The starting design is a 66-residue helical minibinder that lays its second and third helices across the strands and neighboring loops of its target, a pyridoxamine 5'-phosphate oxidase family protein from Actinomycetes. All structures here are computed, and their implications for binding are predictions that no experiment has checked.

Target sequence: MIVVAVTFPARERSVAPMLDPFGLEVLGREQCLELLATAGIGRVVFTTRGLPAVQPVRFVLADDAVNFGAPAASPLFAAAHDGVVAFEADAFAPDLGSGWWVTVLGRARATRERARAWPASTADDRWIRIPLEVVSGRRLVG

Starting binder sequence: SPLRDMLKEAVRIAEELAPTDPEAKIIYEFLKPVNDVISDEGLPFFYGIIKQLWEFLVLKYKEANS

Modelled complex:
Amino acid sequence: MIVVAVTFPARERSVAPMLDPFGLEVLGREQCLELLATAGIGRVVFTTRGLPAVQPVRFVLADDAVNFGAPAASPLFAAAHDGVVAFEADAFAPDLGSGWWVTVLGRARATRERARAWPASTADDRWIRIPLEVVSGRRLVG
Amino acid sequence: SPLRDMLKEAVRIAEELAPTDPEAKIIYEFLKPVNDVISDEGLPFFYGIIKQLWEFLVLKYKEANS
């Protein structure tokens, strides 16, 4: 009895992962945000002229939002005025046996504040913010 | 196609929940344009996002109808 109580660590009572039908761990919001905080590059996914578009961005997670720069004349900047866009980030081990990916949806807001998204960014780059309105993610456990 | 059917169902659920669920409204505003304009050939590009959002919506739907 006493040994069982001592060896009944919180691990048996720890939160068990929720798995999807493919065996991938379904992440909660807080887990997703912790993982996002470890990444510096992601991809914005949106539609333009009826086609899917993907724009890699260097981002920072701040003020309850994904923040990144984009050229003012870009399709991404135009999409940030009138719509919800998706943002994704991921990380995988070199053997691809473990990793995670997180998706954020939010109504993007473009600011007039100039930004430096990449070392080669132009002076026309502006900050775009995607609020963390919908956050979901999966983790592949190795 | 099964993926197109999943997308259509996700849009339908999101639209139904949107009046009372701000997250469902955001999901609808993303998925509706995708469903309207993306060809079946381009649709697999969105598979991961659609599946995650559909699962997210199903949970919300069950909560709303419990």
């Amino acid at each position: 009895m006493i040994v069982v109580a001592v060896t009944f660590p919180a691990r048996e009572r720890s939160v068990a992962p929720m798995l999807d039908p493919f065996g991938l761990e379904v992440l909660g919001r807080e887990q997703c945000l912790e993982l996002l905080a470890t990444a510096g590059i992601g991809r914005v996914v949106f539609t333009t002229r009826g086609l899917p578009a993907v724009q890699p961005v260097r981002f920072v997670l701040a003020d309850d939002a994904v923040n990144f720069g984009a050229p003012a004349a870009s399709p991404l900047f135009a999409a940030a005025h009138d719509g919800v866009v998706a943002f994704e980030a991921d990380a995988f081990a070199p053997d691809l046996g473990s990793g995670w990916w997180v998706t954020v949806l939010g109504r993007a807001r473009a600011t007039r504040e100039r930004a430096r998204a990449w070392p080669a960014s132009t002076a026309d780059d502006r900050w775009i913010r995607i609020p963390l309105e919908v956050v979901s993610g999966r983790r592949l456990v190795g | 196609s099964p993926l197109r059917d999943m997308l259509k169902e996700a849009v339908r659920i999101a639209e139904e929940l949107a009046p009372t669920d701000p997250e469902a409204k955001i999901i609808y505003e993303f998925l509706k344009p995708v469903n309207d304009v993306i060809s079946d050939e381009g649709l697999p590009f969105f598979y991961g996002i659609i599946k995650q959002l559909w699962e997210f919506l199903v949970l919300k739907y069950k909560e709303a109808n419990s």

On the binder's second helix, Ile26, Ile27 and Phe30 cover a hydrophobic patch around target Val84, Leu105 and Val134. The third helix runs from target Pro52 toward a more polar region around target Thr103, Asp20 and Arg138. Each step makes one or more swaps in the reference, meaning the best binder so far, and is judged against it.

The first step is p.Phe30Leu + p.Phe45Val. Binder Phe30 rests on target Val84, Val85, Ala86 and Leu105, while binder Phe45 leans on target Pro52. The pair is inferior by the score, and the starting design remains the reference. The variant cannot be placed reliably on the target, and this step alone cannot tell which swap is responsible.

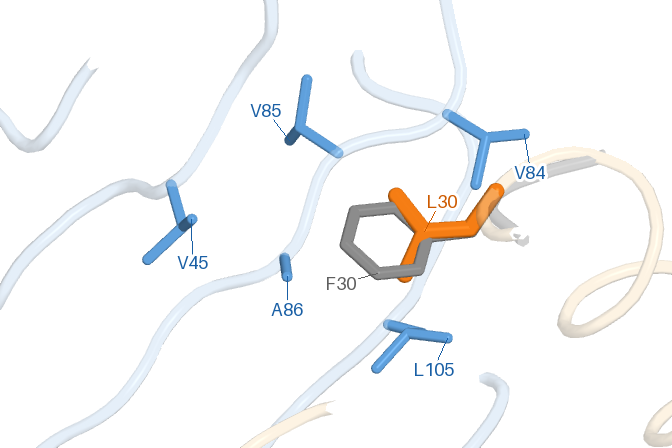
The p.Phe30Leu swap, with the old side chain in gray, the new one in orange, and target Val45, Val84, Val85, Ala86 and Leu105 in blue. In every panel, a dashed line is a polar contact in that particular model; the description keeps to bonds found in a majority of the models.

Next, p.Glu29Met replaces a second-helix glutamate that touches target Val84 and forms a salt bridge with target Arg107. By the score, the variant is inferior and is dropped. Its position on the target is uncertain, but methionine cannot pair with a positive charge, so losing the salt bridge is a plausible cause.

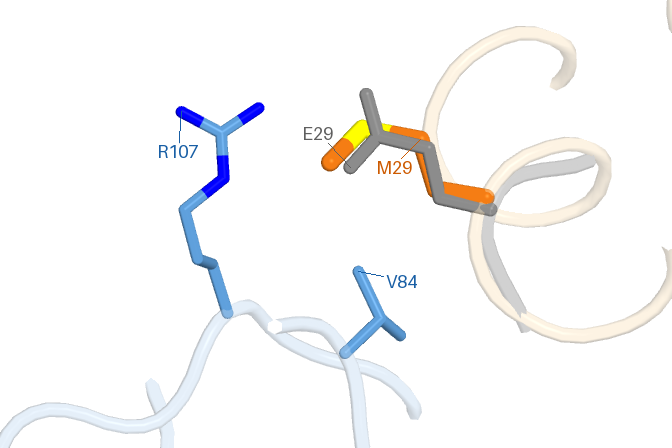
The p.Glu29Met swap beside target Val84 and Arg107.

On the third helix, p.Ile49Arg changes a residue lying against target Val45 and Glu88. The score is about level, so isoleucine stays. Arginine still touches target Val45 and forms a salt bridge with Glu88, but the binder loses contacts elsewhere, including the hydrogen bond from its Gln52 to target Thr103. The gain and the losses may cancel.

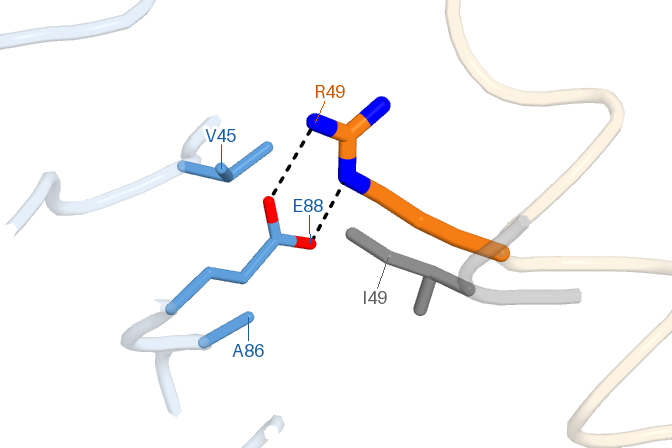
The p.Ile49Arg swap with target Val45, Ala86 and Glu88.

The step p.Glu23Trp + p.Val34Asn alters the second helix, where binder Glu23 meets target Val134 and binder Val34 only grazes target Thr47. This combination is inferior by the score and is set aside. No dependable model of the complex emerges, so contacts offer no explanation and neither swap can be singled out.

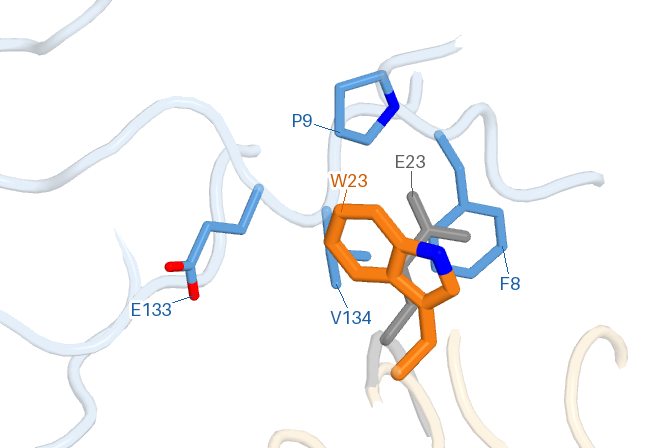
The p.Glu23Trp swap near target Phe8, Pro9, Glu133 and Val134.

With p.Ile26Lys, the change falls on a side chain nestled among target Val84, Leu105, Glu133 and Val134. The score rates it inferior, and isoleucine is kept. The lysine variant has no trustworthy placement. Despite the nearby target glutamate, this mostly nonpolar site probably suits a compact hydrocarbon better than a long, charged side chain.

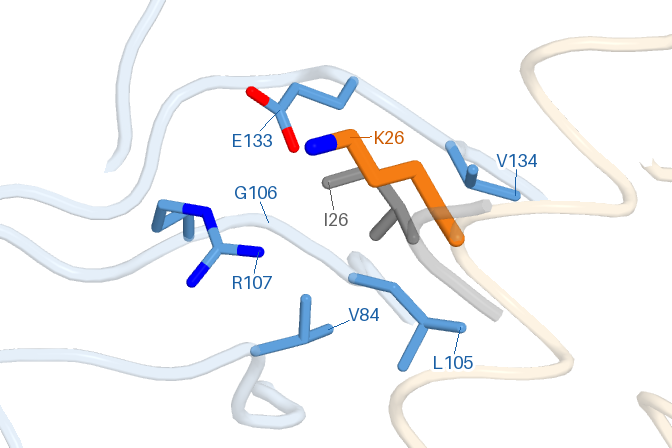
The p.Ile26Lys swap among target Val84, Leu105, Glu133 and Val134.

Now p.Phe45Val is made alone, at the third-helix residue that leans on target Pro52. It is far superior by the score and becomes the reference. Valine keeps the proline contact, so the contacts alone do not explain the gain; perhaps a smaller side chain lets the helix settle more comfortably. The result also points to the leucine at binder position 30 as the liability in the first step, showing how one swap can mask another.

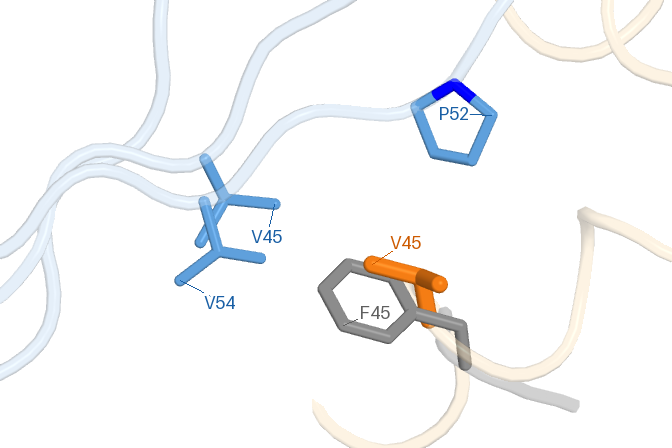
The binder's p.Phe45Val swap with target Val45, Pro52 and Val54.

On this reference, p.Phe30Val removes the ring that spans target Val84, Val85, Ala86 and Leu105. The variant comes out far inferior by the score, so phenylalanine stays. Its bound arrangement is too uncertain to read. Together with the leucine result, this suggests that hydrophobicity is not enough here and that the patch needs the ring's breadth.

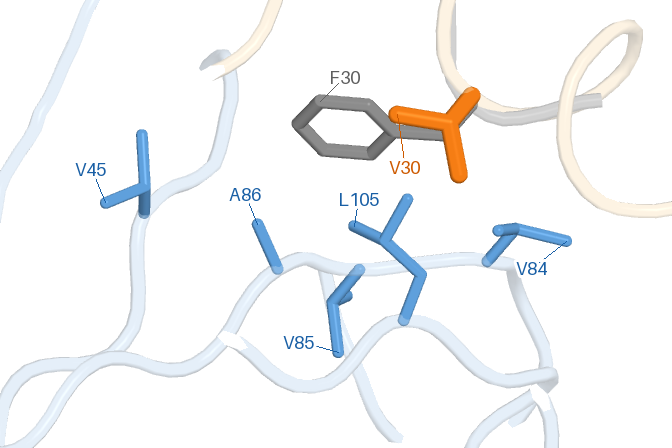
The p.Phe30Val swap against target Val84, Val85, Ala86 and Leu105.

The swap p.Glu55Gly removes a third-helix side chain that forms a salt bridge with target Arg138 while sitting near the negative charge of target Asp20. By the score it is far superior, and it is carried forward. Glycine only brushes target Pro21 and Arg138, but binder Gln52 now hydrogen-bonds to the backbone of target Thr103, lies against Arg138 and bonds to that arginine through its own backbone. Relief of charge repulsion and a closer fit nearby probably outweigh the lost salt bridge.

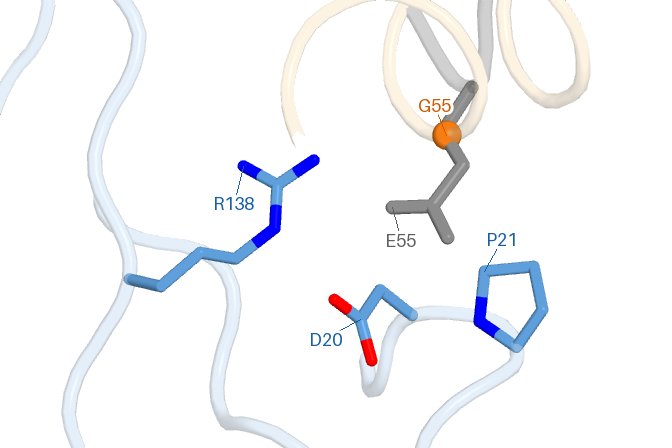
The p.Glu55Gly swap beside target Asp20, Pro21 and Arg138.

In p.Ile26Trp, an aromatic residue replaces the isoleucine held by target Val84, Leu105, Glu133 and Val134. The result is far inferior by the score and is discarded. Tryptophan reaches target Arg107 and hydrogen-bonds to Glu133, but no longer touches Leu105. It seems too bulky to sit where isoleucine does, and the added contacts apparently do not compensate.

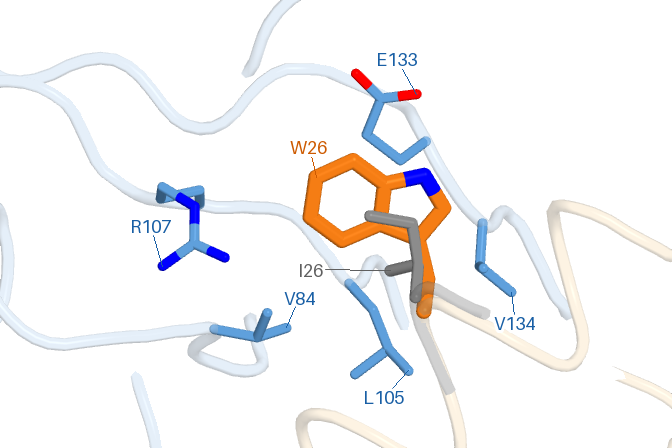
The p.Ile26Trp swap with target Val84, Leu105, Arg107, Glu133 and Val134.

The next swap, p.Gln52Glu, puts a charge on a residue that hydrogen-bonds with target Thr103, Ser136, Gly137 and Arg138. The score hardly moves, and the reference keeps glutamine. Glutamate retains bonds to target Ser136 and the Gly137 backbone, gives up Thr103 and forms a salt bridge with Arg138. This looks like an even exchange of polar interactions.

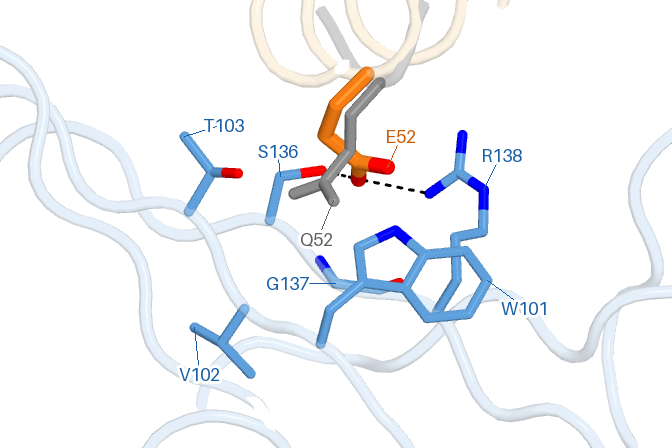
The p.Gln52Glu swap near target Thr103, Ser136, Gly137 and Arg138.

With p.Phe46Ala, a third-helix ring resting on target Val45 and Pro52 is cut back to a methyl group. The score places the variant far below the reference, which stands. Alanine makes no lasting contact, binder Ile38 loses target Leu51, and binder Gln52 loses bonds to target Ser136 and the Thr103 backbone. These distant losses suggest that the ring helps seat the whole helix.

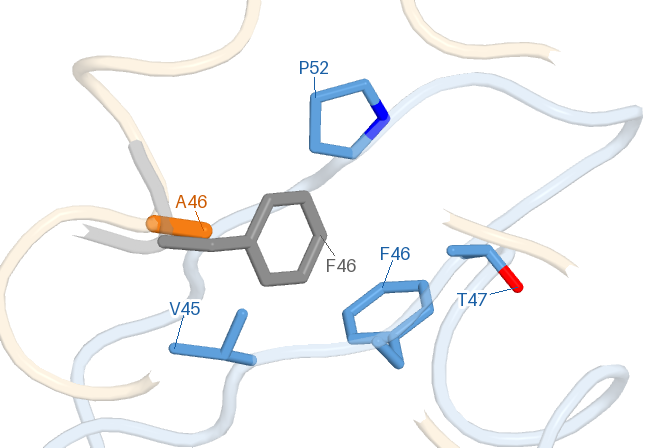
The binder's p.Phe46Ala swap facing target Val45, Phe46, Thr47 and Pro52.

Back on the second helix, p.Glu23Met replaces the glutamate that touches target Val134. It proves inferior by the score and is not kept. Methionine touches the same valine, and binder Glu29 gains contact with target Val84, so the contacts do not account for the decline.

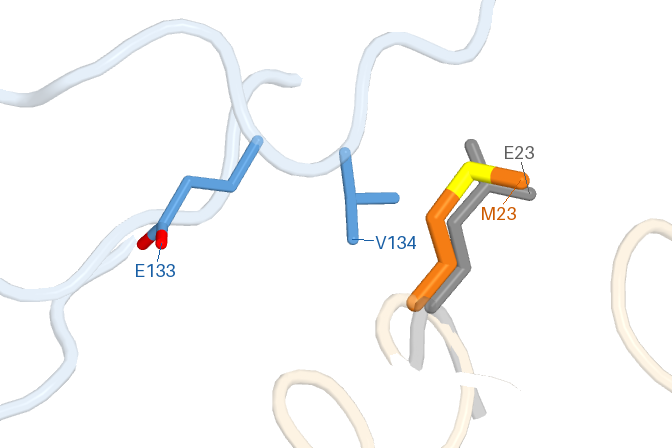
The p.Glu23Met swap next to target Glu133 and Val134.

The swap p.Phe30Val returns, now in the reference carrying Gly55, where the ring still covers target Val84, Val85, Ala86 and Leu105. It is again far inferior by the score and is rejected. This time the model shows valine reaching target Val84 and Leu105 but missing Val85 and Ala86, while binder Gln52 loses its bond to the target Thr103 backbone. Incomplete coverage of the patch is the likely cost.

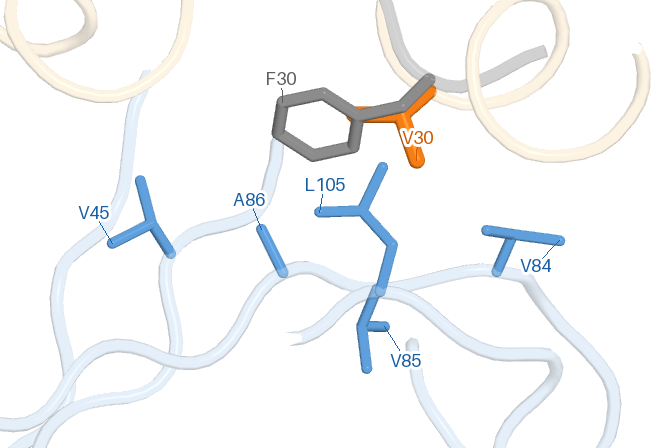
The p.Phe30Val swap with target Val45, Val84, Val85, Ala86 and Leu105.

In p.Phe30Val + p.Phe56Met, the same ring is replaced along with binder Phe56, which lies on target Val134 and Ser136. Far inferior by the score, the pair leaves the reference unchanged. Valine again misses target Val85 and Ala86, methionine keeps only Val134, and binder Ile26 slips off target Val84. The valine swap is enough to cause a large drop by itself, so little can be said about methionine.

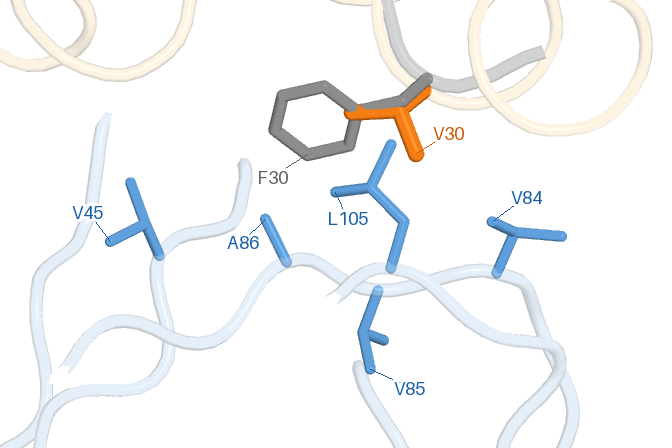
The p.Phe30Val swap of this pair, shown with target Val84, Val85, Ala86 and Leu105.

Then p.Gln52Arg brings a positive charge to the glutamine's site among target Thr103, Ser136, Gly137 and Arg138. Variant and reference are roughly tied by the score, so glutamine remains. Arginine finds other partners, lying against target Trp101 and forming a salt bridge with Glu88, though it also nears the like charge of target Arg43. The new interactions seem to be worth about as much as the old.

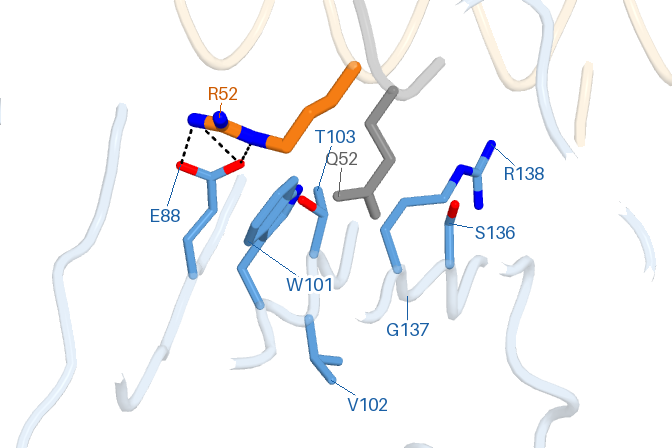
The p.Gln52Arg swap among target Glu88, Trp101, Thr103, Ser136 and Arg138.

The step p.Pro33Asn + p.Phe56Asp changes a second-helix proline with no stable target contact and the third-helix ring on target Val134 and Ser136. The pair is superior by the score, and both swaps enter the reference. Binder Asn33 hydrogen-bonds to target Thr47, which binder Val37 now also touches. Binder Asp56 hydrogen-bonds to target Ser136 and forms a salt bridge with Arg138. Both new residues have suitable polar partners, and removing proline may also steady the helix, but the credit cannot be divided.

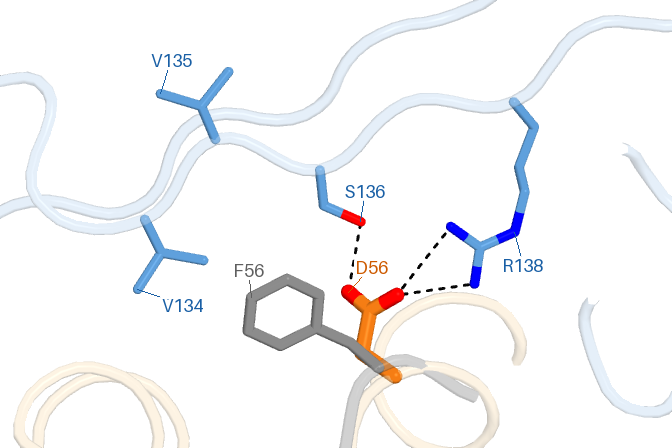
The p.Phe56Asp swap beside target Val134, Val135, Ser136 and Arg138.

Around the binder's connecting loop, p.Ile38Tyr + p.Gly42Val enlarges two residues. Binder Ile38 contacts target Thr47, Leu51 and Pro52, and binder Gly42 just skims Pro52. By the score this variant is inferior, and neither swap is retained. Tyrosine keeps those partners and adds a hydrogen bond to target Thr47, while valine presses on Pro52. However, binder Asn33 loses its bond to that threonine, and binder Ile27 and Glu29 lose target Leu105 and Val84, respectively. Added bulk from either swap may shift the second helix.

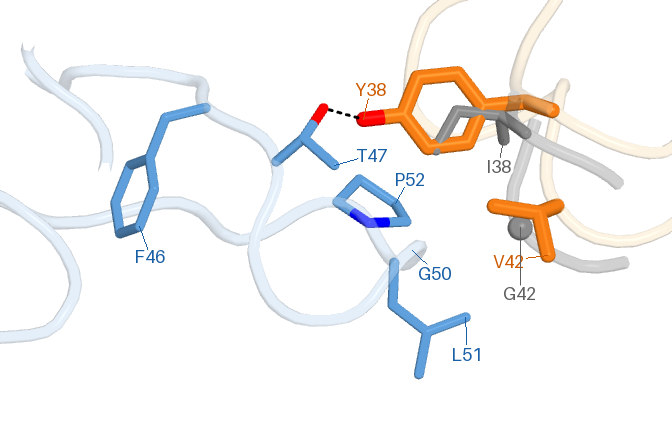
The p.Ile38Tyr + p.Gly42Val swaps with target Thr47, Gly50, Leu51 and Pro52.

With p.Gln52Met, a nonpolar side chain replaces a glutamine that now hydrogen-bonds to target Trp101 and Ser136 and lies against Arg138. The score is essentially unchanged, as is the reference. Methionine fits against target Trp101, Ser136, Gly137 and Arg138, and the backbone bond to Arg138 survives. Packing can apparently stand in for the side-chain hydrogen bonds here.

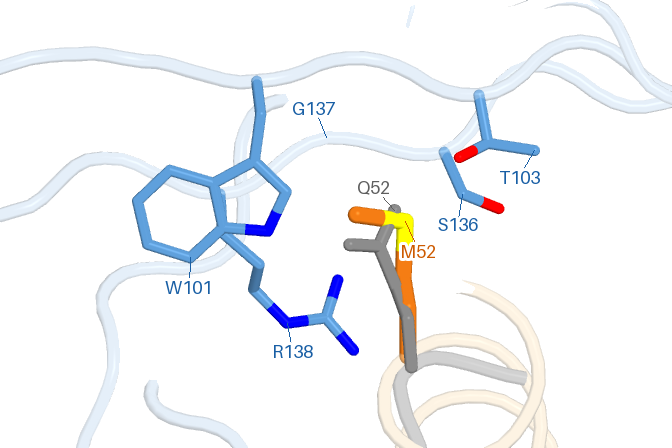
The p.Gln52Met swap near target Trp101, Ser136, Gly137 and Arg138.

The swap p.Gly55Ala adds a methyl group where glycine lightly touches target Pro21 and Arg138. It is about even by the score, and glycine stays. Alanine contacts target Asp20, Pro21 and Phe22, and binder Leu59 reaches Pro21, but the backbone bond from binder Gln52 to target Arg138 is lost. The tie suggests that the earlier gain here came more from removing glutamate than from anything unique to glycine.

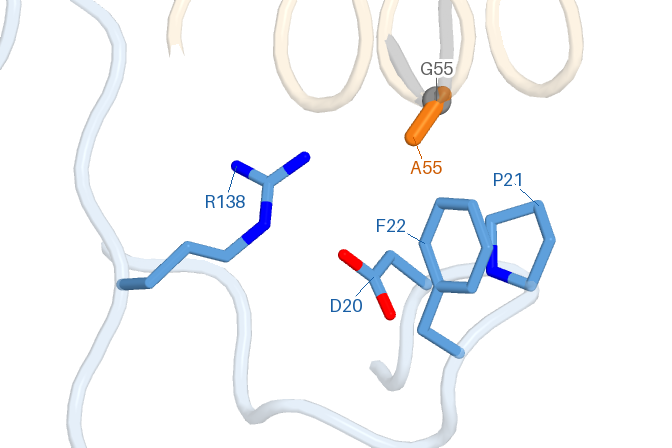
The p.Gly55Ala swap with target Asp20, Pro21, Phe22 and Arg138.

The best design overall carries p.Pro33Asn + p.Phe45Val + p.Glu55Gly + p.Phe56Asp. It is far superior to the start by the score, and its interface is predicted with confidence.

Final binder sequence: SPLRDMLKEAVRIAEELAPTDPEAKIIYEFLKNVNDVISDEGLPVFYGIIKQLWGDLVLKYKEANS

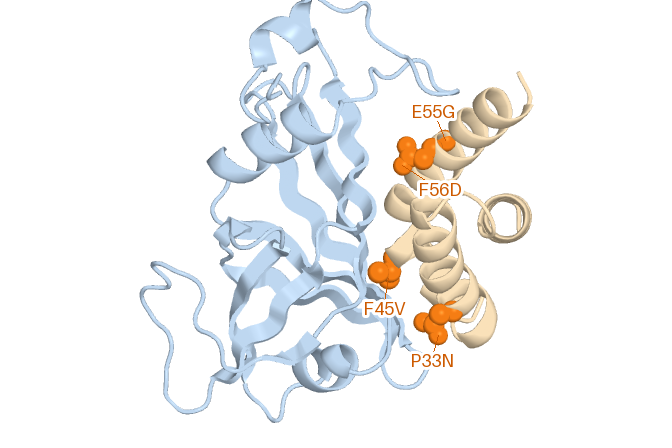
The whole final complex, with the target in pale blue, the binder in pale orange and the side chains that differ from the start as orange spheres.

Against this target, the predictions favor a binder anchored by well-fitted hydrophobic side chains. Binder position 26 prefers a compact isoleucine between target Val84, Leu105 and Val134, position 30 a phenylalanine broad enough to reach target Val85 and Ala86, and position 46 a phenylalanine over target Val45 and Pro52. At binder position 45, a small valine is preferred to a ring.

Around these anchors, the models favor matched polar groups: binder Glu29 opposite target Arg107 and, as a pair, binder Asn33 at target Thr47 and binder Asp56 at target Ser136 and Arg138. Binder position 55, near target Asp20, does best small and uncharged, and binder position 23 prefers glutamate to methionine for reasons that remain unclear. Elsewhere on the binder there is latitude, since position 49 accepts isoleucine or arginine, and position 52 accepts glutamine, glutamate, arginine or methionine.

The predictions argue against shrinking the binder's rings at 30 and 46, putting lysine or tryptophan at 26, keeping glutamate at 55, or enlarging 38 and 42 together.